# Reading a Nanobody Interface, Mutation by Mutation

A tyrosine on one of the target's helices meets several residues of our nanobody's third binding loop, CDR3. The target is a nuclear transport factor 2 family protein from Thalassotalea. All structures and binding changes here are computed, not measured in a lab.

Target sequence: MNNYKQYIYALLMLLTSYSLYANDELNNVLDSYHQAAAAADFKQYFALLADEGVFLGTDASERWSKKEFAQYVKPYFNQGKGWKYVSTERNFSPIAGTNLVFFDELLHNDHYGQCRGSGVLRLKNNQWQILQYNLSVMVPNEVSSEVVSVIRNVEKAN

Starting nanobody: QVQLQESGGGLVQAGGSLRLSCTVSGRSVDMLIVGWFRQAAGKGREFVAAMSGRSGRAYHTDSVKGRFTISKDSAKNTMYLQMNSLKPEDTAVYYCAHVFSFLGARDPEEYENWGQGTQVTVSS

Structure prediction before any mutation:
């Protein structure tokens, strides 16, 4: 009777440790991604994107392949000019039976305010990489009509 | 290496017009977001206008709306600032630079590769 309880506790501790380790690895990928951007670390930043990865910026015209995004970013990172996003909430959604995890996070940026990052992580060759990262500025519902009016005015002027 | 250089400043009477040029080398202007700033004597750099070369969309600060127009000529790799109905308070050194994102376009600390500036003086 006591032997079964000891084995159950040991199994639960092992399962809890594996779950915490798996979450740590996924968190480390996204944390390293934002840290590399803040440090203007070009090599590390783009190593965390899959080769077929896509970055979706905050403007509708901004759909970047990894190659396009690297070319666009390089002169800014070479001058030490990065960007800083601090994650304030993060969720992972593994897709059972696959090597894919989709995620969403709330972010703070001193200039842009609250943002959401979302996308897909893929495990390949024992390495998690970002397959898609979508960055959006959050608009509170109670001011959305005013924001839409400003956007319409800019679109009419263009 | 991206370089930007302003030209086209000068002395003009109030109500007059000038067109400033921001000539880009080392990269296509179609790949840049170019912003214009101005600095009056004893003041910090003030945002005037910005344009994305990729989308062609522009934004102008309220004090210049309807008077200033930012535009692009891809064949000459140049951004322009057309300044009409000039006022003495428009007197400043005008600078162009480029920025990674339009979200940072109003903050001079987000900009890179500032030109040397071109003086605009508006007399009454």
């Amino acid at each position: 009777m006591n032997n079964y309880k000891q084995y159950i506790y040991a199994l639960l501790m092992l399962l809890t440790s594996y779950s915490l380790y798996a979450n740590d690895e996924l968190n480390n990928v996204l944390d390293s991604y934002h840290q590399a951007a803040a440090a203007a670390d070009f090599k590390q930043y783009f190593a965390l994107l899959a080769d077929e990865g896509v970055f979706l910026g905050t403007d509708a015209s901004e759909r970047w392949s990894k190659k396009e995004f690297a070319q666009y970013v390089k002169p800014y990172f070479n001058q030490g000019k990065g960007w800083k996003y601090v994650s304030t909430e993060r969720n992972f959604s593994p897709i059972a039976g696959t090597n894919l995890v989709f995620f969403d996070e709330l972010l703070h940026n001193d200039h842009y305010g609250q943002c959401r990052g979302s996308g897909v992580l893929r495990l390949k060759n024992n390495q998690w990489q970002i397959l898609q990262y979508n960055l959006s500025v959050m608009v509170p519902n109670e001011v959305s009509s005013e924001v839409v009016s400003v956007i319409r005015n800019v679109e009419k002027a263009n | 290496q991206v370089q930007l250089q302003e030209s086209g400043g000068g002395l003009v009477q109030a109500g007059g017009s000038l067109r400033l040029s921001c000539t880009v080398s080392g990269r296509s202007v179609d790949m840049l977001i170019v912003g214009w700033f101005r600095q009056a004597a004893g003041k910090g750099r003030e945002f005037v206008a910005a344009m994305s070369g990729r989308s062609g969309r522009a934004y102008h600060t309220d004090s210049v709306k309807g008077r200033f127009t930012i535009s692009k000529d891809s064949a000459k790799n140049t951004m322009y600032l057309q300044m009409n109905s000039l006022k003495p308070e428009d007197t400043a050194v005008y600078y162009c630079a480029h920025v990674f994102s339009f979200l940072g376009a109003r903050d001079p600390e987000e900009y890179e590769n500032w030109g040397q500036g071109t003086q605009v003086t508006v007399s009454s």

That tyrosine is target Tyr76. Numbering runs sequentially along each chain, with no antibody scheme. Each variant is built on and compared with the template, the best design so far.

## 1. p.Phe100Pro

What does p.Phe100Pro do to affinity?

Result: Predicted affinity falls sharply. Binder Phe100, in CDR3, nestles among target Phe69, Tyr72, Val73, Tyr76 and Trp83, and its backbone hydrogen-bonds to Tyr72. With proline, no reliable complex emerges. Proline restricts the backbone and lacks an amide hydrogen, which may upset this arrangement.

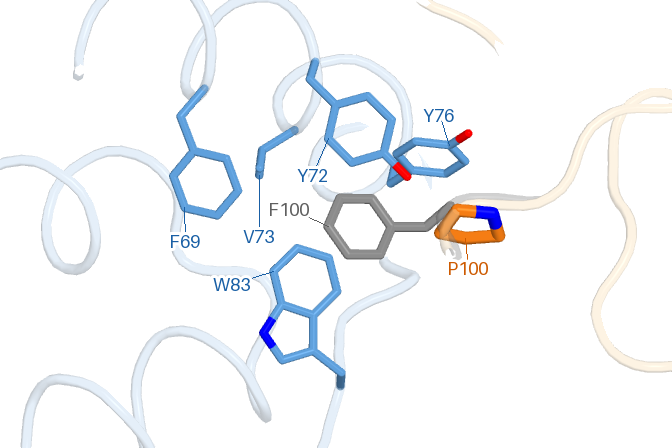
The p.Phe100Pro site, with the old side chain gray, the new one orange, and target Phe69, Tyr72, Val73, Tyr76 and Trp83 blue. Only one of the repeated predictions is pictured each time, with dashes for its possible hydrogen bonds; only those that persist from model to model count as bonds in the text.

## 2. p.Leu103Ala/p.Glu110Pro

Is binding preserved in the p.Leu103Ala/p.Glu110Pro variant?

Result: No, predicted binding is greatly reduced. In the template's CDR3, Leu103 rests against target Thr58, Tyr112 and Val137, while Glu110 hydrogen-bonds to target His111. The variant cannot be placed with confidence. Lost hydrophobic bulk, a distorted loop or both could be responsible.

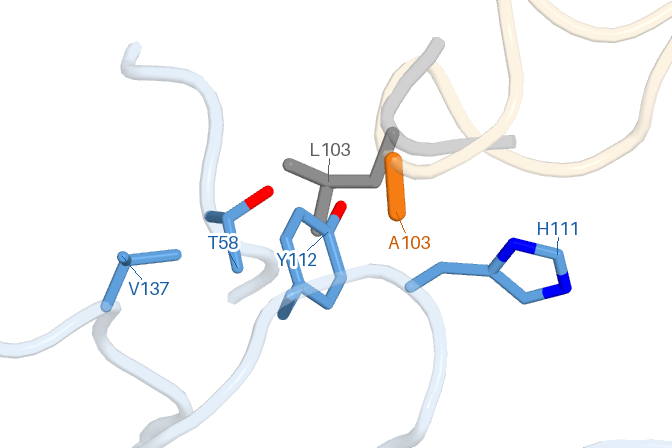
The p.Leu103Ala site with target Thr58, His111, Tyr112 and Val137.

## 3. p.Ser55Arg/p.Phe100Tyr

Keep, cut, or indifferent on p.Ser55Arg/p.Phe100Tyr?

Result: Cut; modelled binding is far worse. Binder Ser55, in CDR2, only grazes target Ser61, whereas Phe100 occupies a largely aromatic pocket. The variant's position is uncertain. A hydroxyl may suit that pocket poorly, but the bulky arginine could also be at fault.

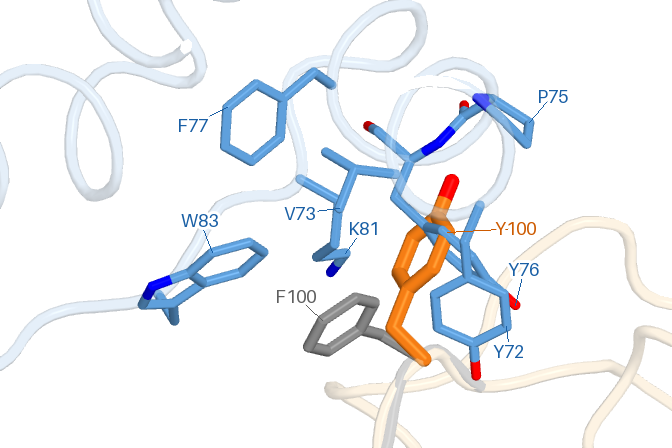
The p.Phe100Tyr mutation, overlaid on the template's pose, with target residues including Tyr72, Tyr76 and Trp83.

## 4. p.Arg54Ile

How does p.Arg54Ile affect affinity?

Result: Expected affinity drops steeply. Binder Arg54, in CDR2, lies against target Trp64, and isoleucine yields no dependable binding geometry. Arginine's long, flat-tipped side chain probably covers the indole ring in a way a short, branched one cannot.

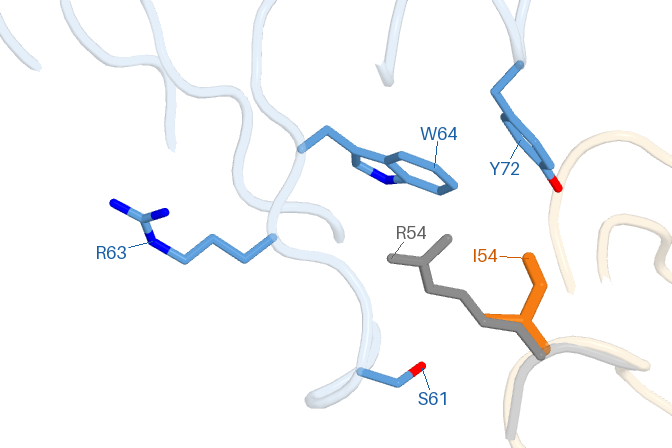
The p.Arg54Ile mutation, overlaid on the template's pose, with target Ser61, Arg63, Trp64 and Tyr72.

## 5. p.Phe102Met/p.Glu112Tyr

Does binding hold in the p.Phe102Met/p.Glu112Tyr variant?

Result: Predicted binding holds and improves. At CDR3 position 102, neither residue touches the target consistently. Binder Glu112 lies against target Tyr76, Gln79 and Lys81, forming a salt bridge with the lysine. Tyrosine gives up the bridge but keeps those neighbours, and its ring may cover them better, though neither mutation is tested alone. Both enter the template.

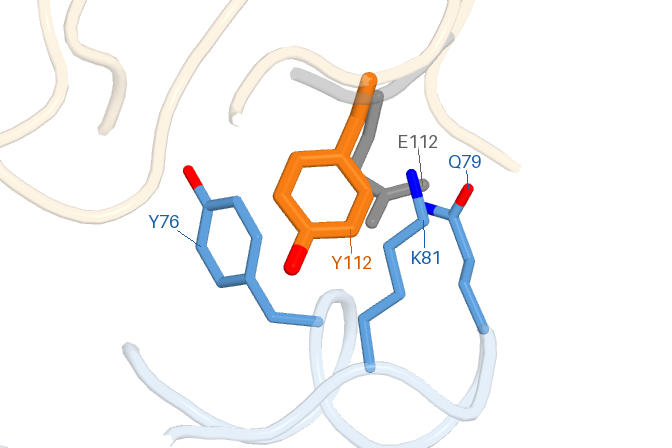
The p.Glu112Tyr site with target Tyr76, Gln79 and Lys81.

## 6. p.Arg27His/p.Ala58Tyr

What is the call on p.Arg27His/p.Ala58Tyr: keep, cut, or indifferent?

Result: Cut; computed binding worsens greatly. Binder Arg27, in CDR1, hydrogen-bonds to the backbone of target Gln71 and Tyr72 and leans on Tyr72 and Pro75. The backbone of CDR2's Ala58 bonds to target Asn158. No convincing complex is found for the variant, perhaps because histidine lacks reach or tyrosine crowds its surroundings.

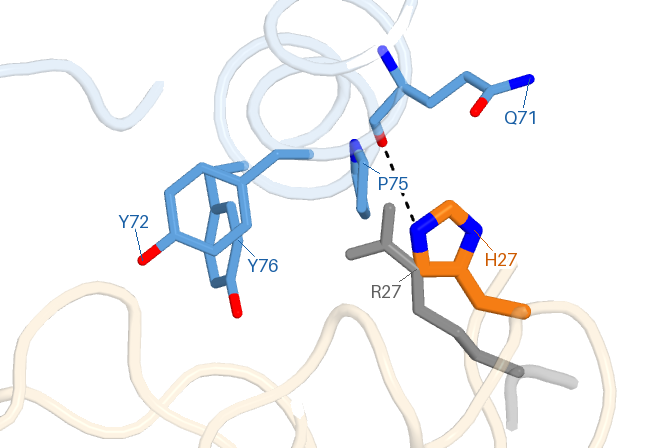
The p.Arg27His site with target Gln71, Tyr72, Pro75 and Tyr76.

## 7. p.Glu110Ala

What happens to affinity with p.Glu110Ala?

Result: Predicted affinity falls. In the current template, binder Glu110 hydrogen-bonds to target Tyr112. Alanine makes no lasting contact, so losing that polar link is the likely cost.

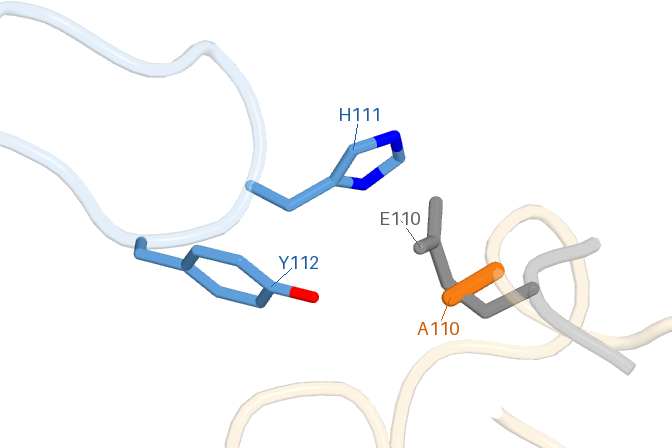
The p.Glu110Ala site with target His111 and Tyr112.

## 8. p.Gly104Pro

Is binding retained with p.Gly104Pro?

Result: No, modelled binding is much weaker. Binder Gly104, in CDR3, merely brushes target Tyr112, yet proline leaves the nanobody's placement unresolved. So light a contact explains little; the loop may need a backbone shape that proline forbids.

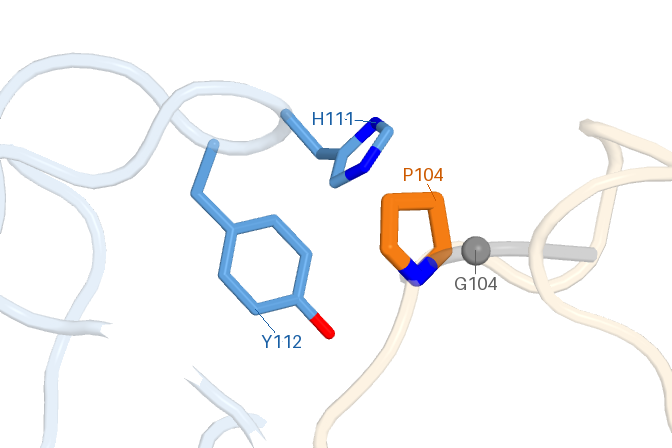
The p.Gly104Pro site with target His111 and Tyr112.

## 9. p.Asp107Val

Keep, cut, or indifferent on p.Asp107Val?

Result: Keep; predicted binding improves. Binder Asp107, in CDR3, hardly reaches target His111. Valine settles against that ring, and binder Glu110 now does too. A small nonpolar group seems to fit here better than a carboxylate, which prefers to stay hydrated. Val107 joins the template.

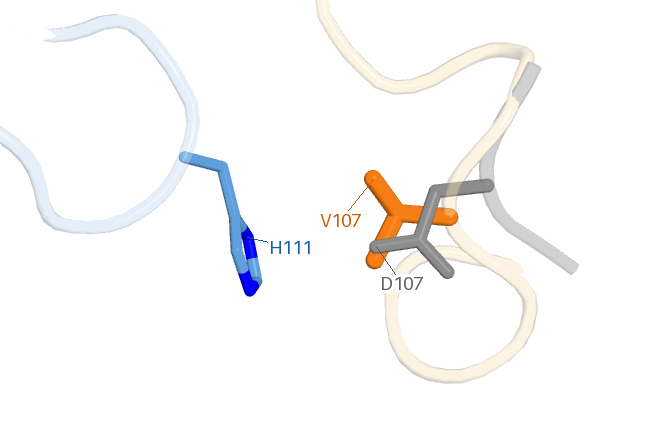
The p.Asp107Val site with target His111.

## 10. p.Met31Leu/p.Asn113Thr

What does p.Met31Leu/p.Asn113Thr do to affinity?

Result: Computed affinity is greatly reduced. Binder Met31, in CDR1, skims target Tyr72 and Tyr76, while leucine skims only Tyr72. In CDR3, threonine keeps Asn113's hydrogen bond to target Gln79. Binder Tyr59 even gains contact with target Val154, as does binder Glu110 with target Tyr112. These contacts do not explain the loss.

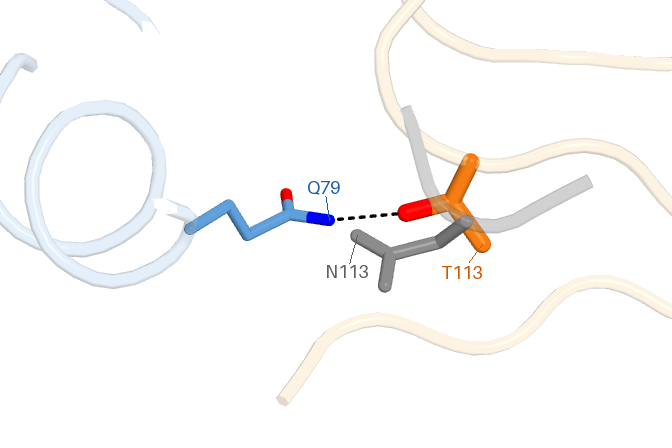
The p.Asn113Thr site with target Gln79.

## 11. p.Val99Arg

Is binding preserved in the p.Val99Arg variant?

Result: No, it is predicted to be far weaker. Binder Val99, in CDR3, touches target Tyr72 and Tyr76 only lightly, and arginine gives no trustworthy pose. There may be no room for a long, charged side chain beside the pocket.

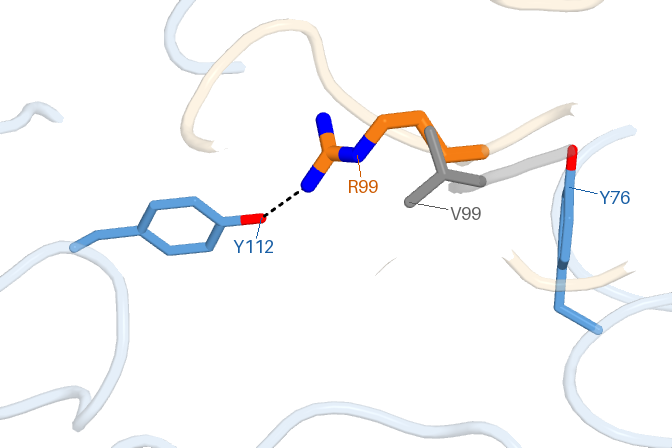
The p.Val99Arg site with target Tyr76 and Tyr112.

## 12. p.Arg54Thr/p.Asn113Gln

How would you call p.Arg54Thr/p.Asn113Gln: keep, cut, or indifferent?

Result: Cut; expected binding worsens. Binder Arg54 rests on target Trp64 and, in this template, hydrogen-bonds to the backbone of target Ser61. Threonine does neither, while Gln113 retains the bond to target Gln79. Elsewhere, binder Arg27 and His98 lose hydrogen bonds to target Gln71 and Tyr76, respectively, and binder Phe100 leaves target Phe69. Given variant 4, losing arginine is the likelier cause, though glutamine may contribute.

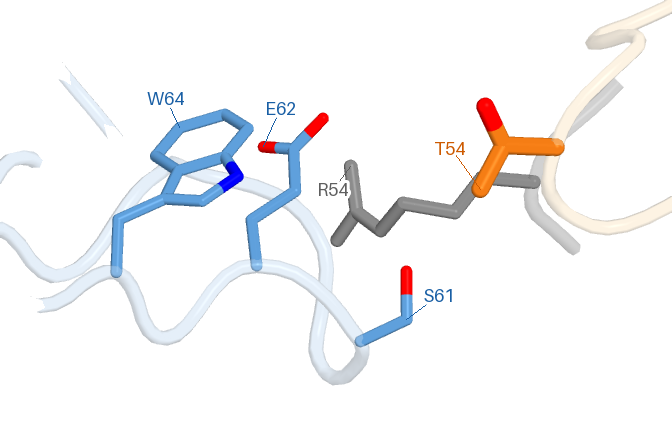
The p.Arg54Thr site with target Ser61, Glu62 and Trp64.

## 13. p.Phe100Ile

How does p.Phe100Ile affect affinity?

Result: Predicted affinity rises. Isoleucine keeps the backbone hydrogen bond to target Tyr72 and still presses against Tyr76 and Trp83, but gives up phenylalanine's packing with Phe69, Tyr72 and Val73. The contacts alone do not account for the gain; perhaps a compact hydrophobic group fits with less strain. Ile100 enters the template.

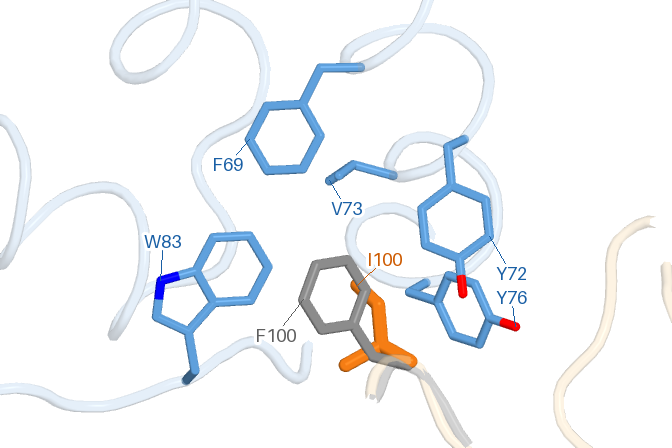
The p.Phe100Ile site with target Phe69, Tyr72, Val73, Tyr76 and Trp83.

## 14. p.Ile33Arg/p.Tyr112Leu

Does binding hold with p.Ile33Arg/p.Tyr112Leu?

Result: No, computed binding drops sharply. Binder Ile33, in CDR1, just grazes target Tyr72. Binder Tyr112 lies against target Tyr76, Gln79 and Lys81, and now hydrogen-bonds to the lysine's backbone. The variant has no reliable placement. Leucine's side chain cannot form such a bond, and arginine may intrude near Tyr72; either could matter.

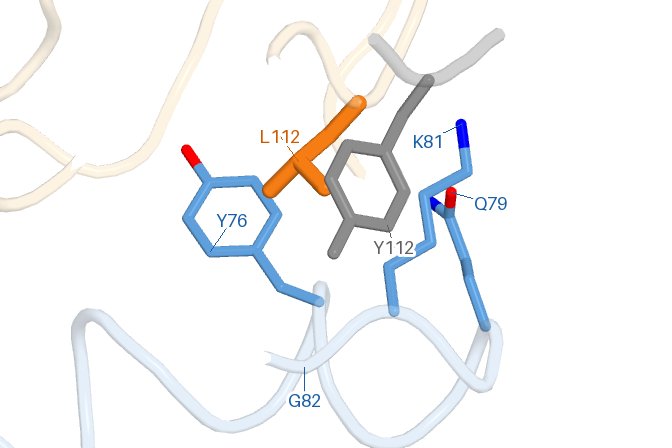
The binder's p.Tyr112Leu site with target Tyr76, Gln79, Lys81 and Gly82.

## 15. p.Arg27Thr

Keep, cut, or indifferent on p.Arg27Thr?

Result: Cut; predicted binding is much worse. Threonine loses binder Arg27's hold on target Gln71, Tyr72 and Pro75, and a backbone hydrogen bond gained between binder Val99 and target Tyr76 does not compensate. Reaching this helix appears to take arginine's length and hydrogen-bond donors, consistent with variant 6.

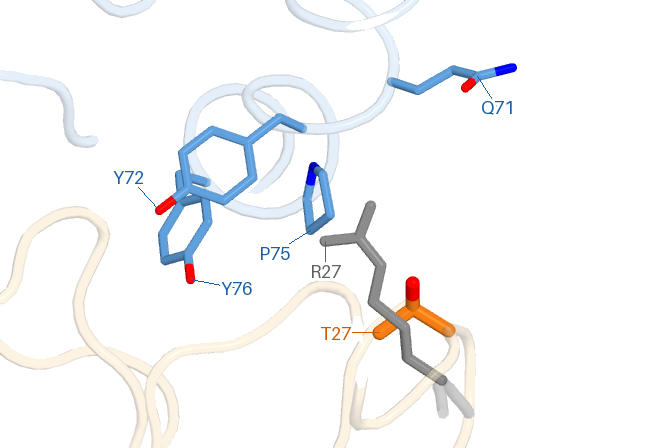
The p.Arg27Thr site with target Gln71, Tyr72, Pro75 and Tyr76.

## 16. p.His98Arg

What happens to affinity with p.His98Arg?

Result: Modelled affinity falls steeply. Binder His98, in CDR3, both sits against and hydrogen-bonds to target Tyr76. With arginine, the complex is uncertain. The compact ring probably suits a spacing that arginine overshoots.

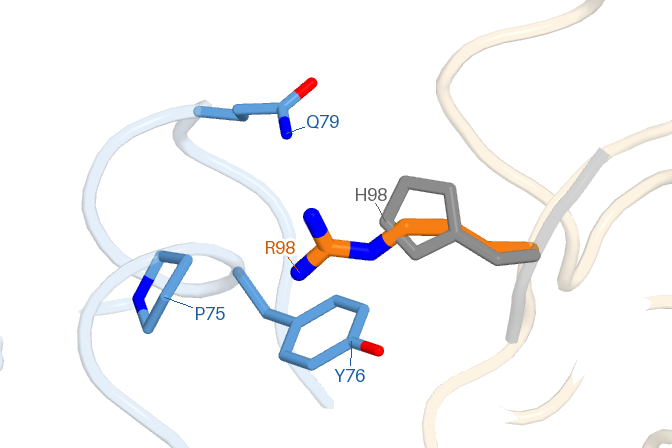
The p.His98Arg mutation, overlaid on the template's pose, with target Pro75, Tyr76 and Gln79.

## What this target wants

The best design is variant 13, carrying p.Phe100Ile/p.Phe102Met/p.Asp107Val/p.Glu112Tyr. It is predicted to bind far better than the starting nanobody, with a confidently modelled interface.

Final sequence: QVQLQESGGGLVQAGGSLRLSCTVSGRSVDMLIVGWFRQAAGKGREFVAAMSGRSGRAYHTDSVKGRFTISKDSAKNTMYLQMNSLKPEDTAVYYCAHVISMLGARVPEEYYNWGQGTQVTVSS

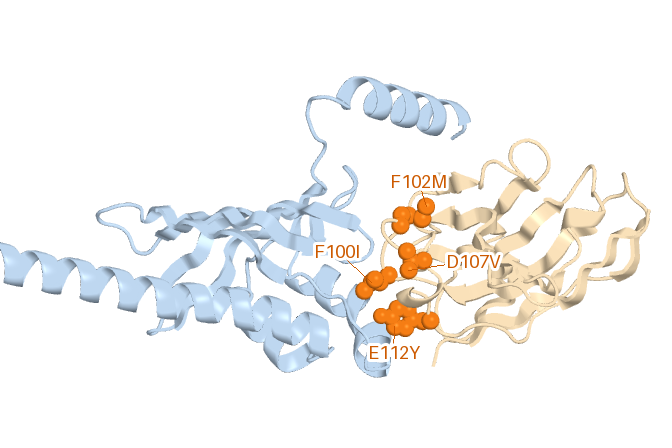
The whole final complex, with the target pale blue, the binder pale orange, and side chains that differ from the start as orange spheres.

The predictions favor a CDR3 fitted around target Tyr76: histidine at binder position 98, a hydrophobic residue at 100, preferably isoleucine, and tyrosine at 112, whose benefit appears only together with Met102. They also favor arginine at binder positions 27 and 54, reaching the target's helix backbone and Trp64, respectively. Beside target His111 and Tyr112, they prefer valine at binder position 107 and glutamate at 110. Binder Leu103 and Asn113 look worth keeping, though neither is tested alone.

The predictions argue against shortening either of those arginines, introducing proline at 100 or 104, and placing arginine at 98 or 99. Even positions with little target contact, such as Val99 and Gly104, appear to need their compact shapes.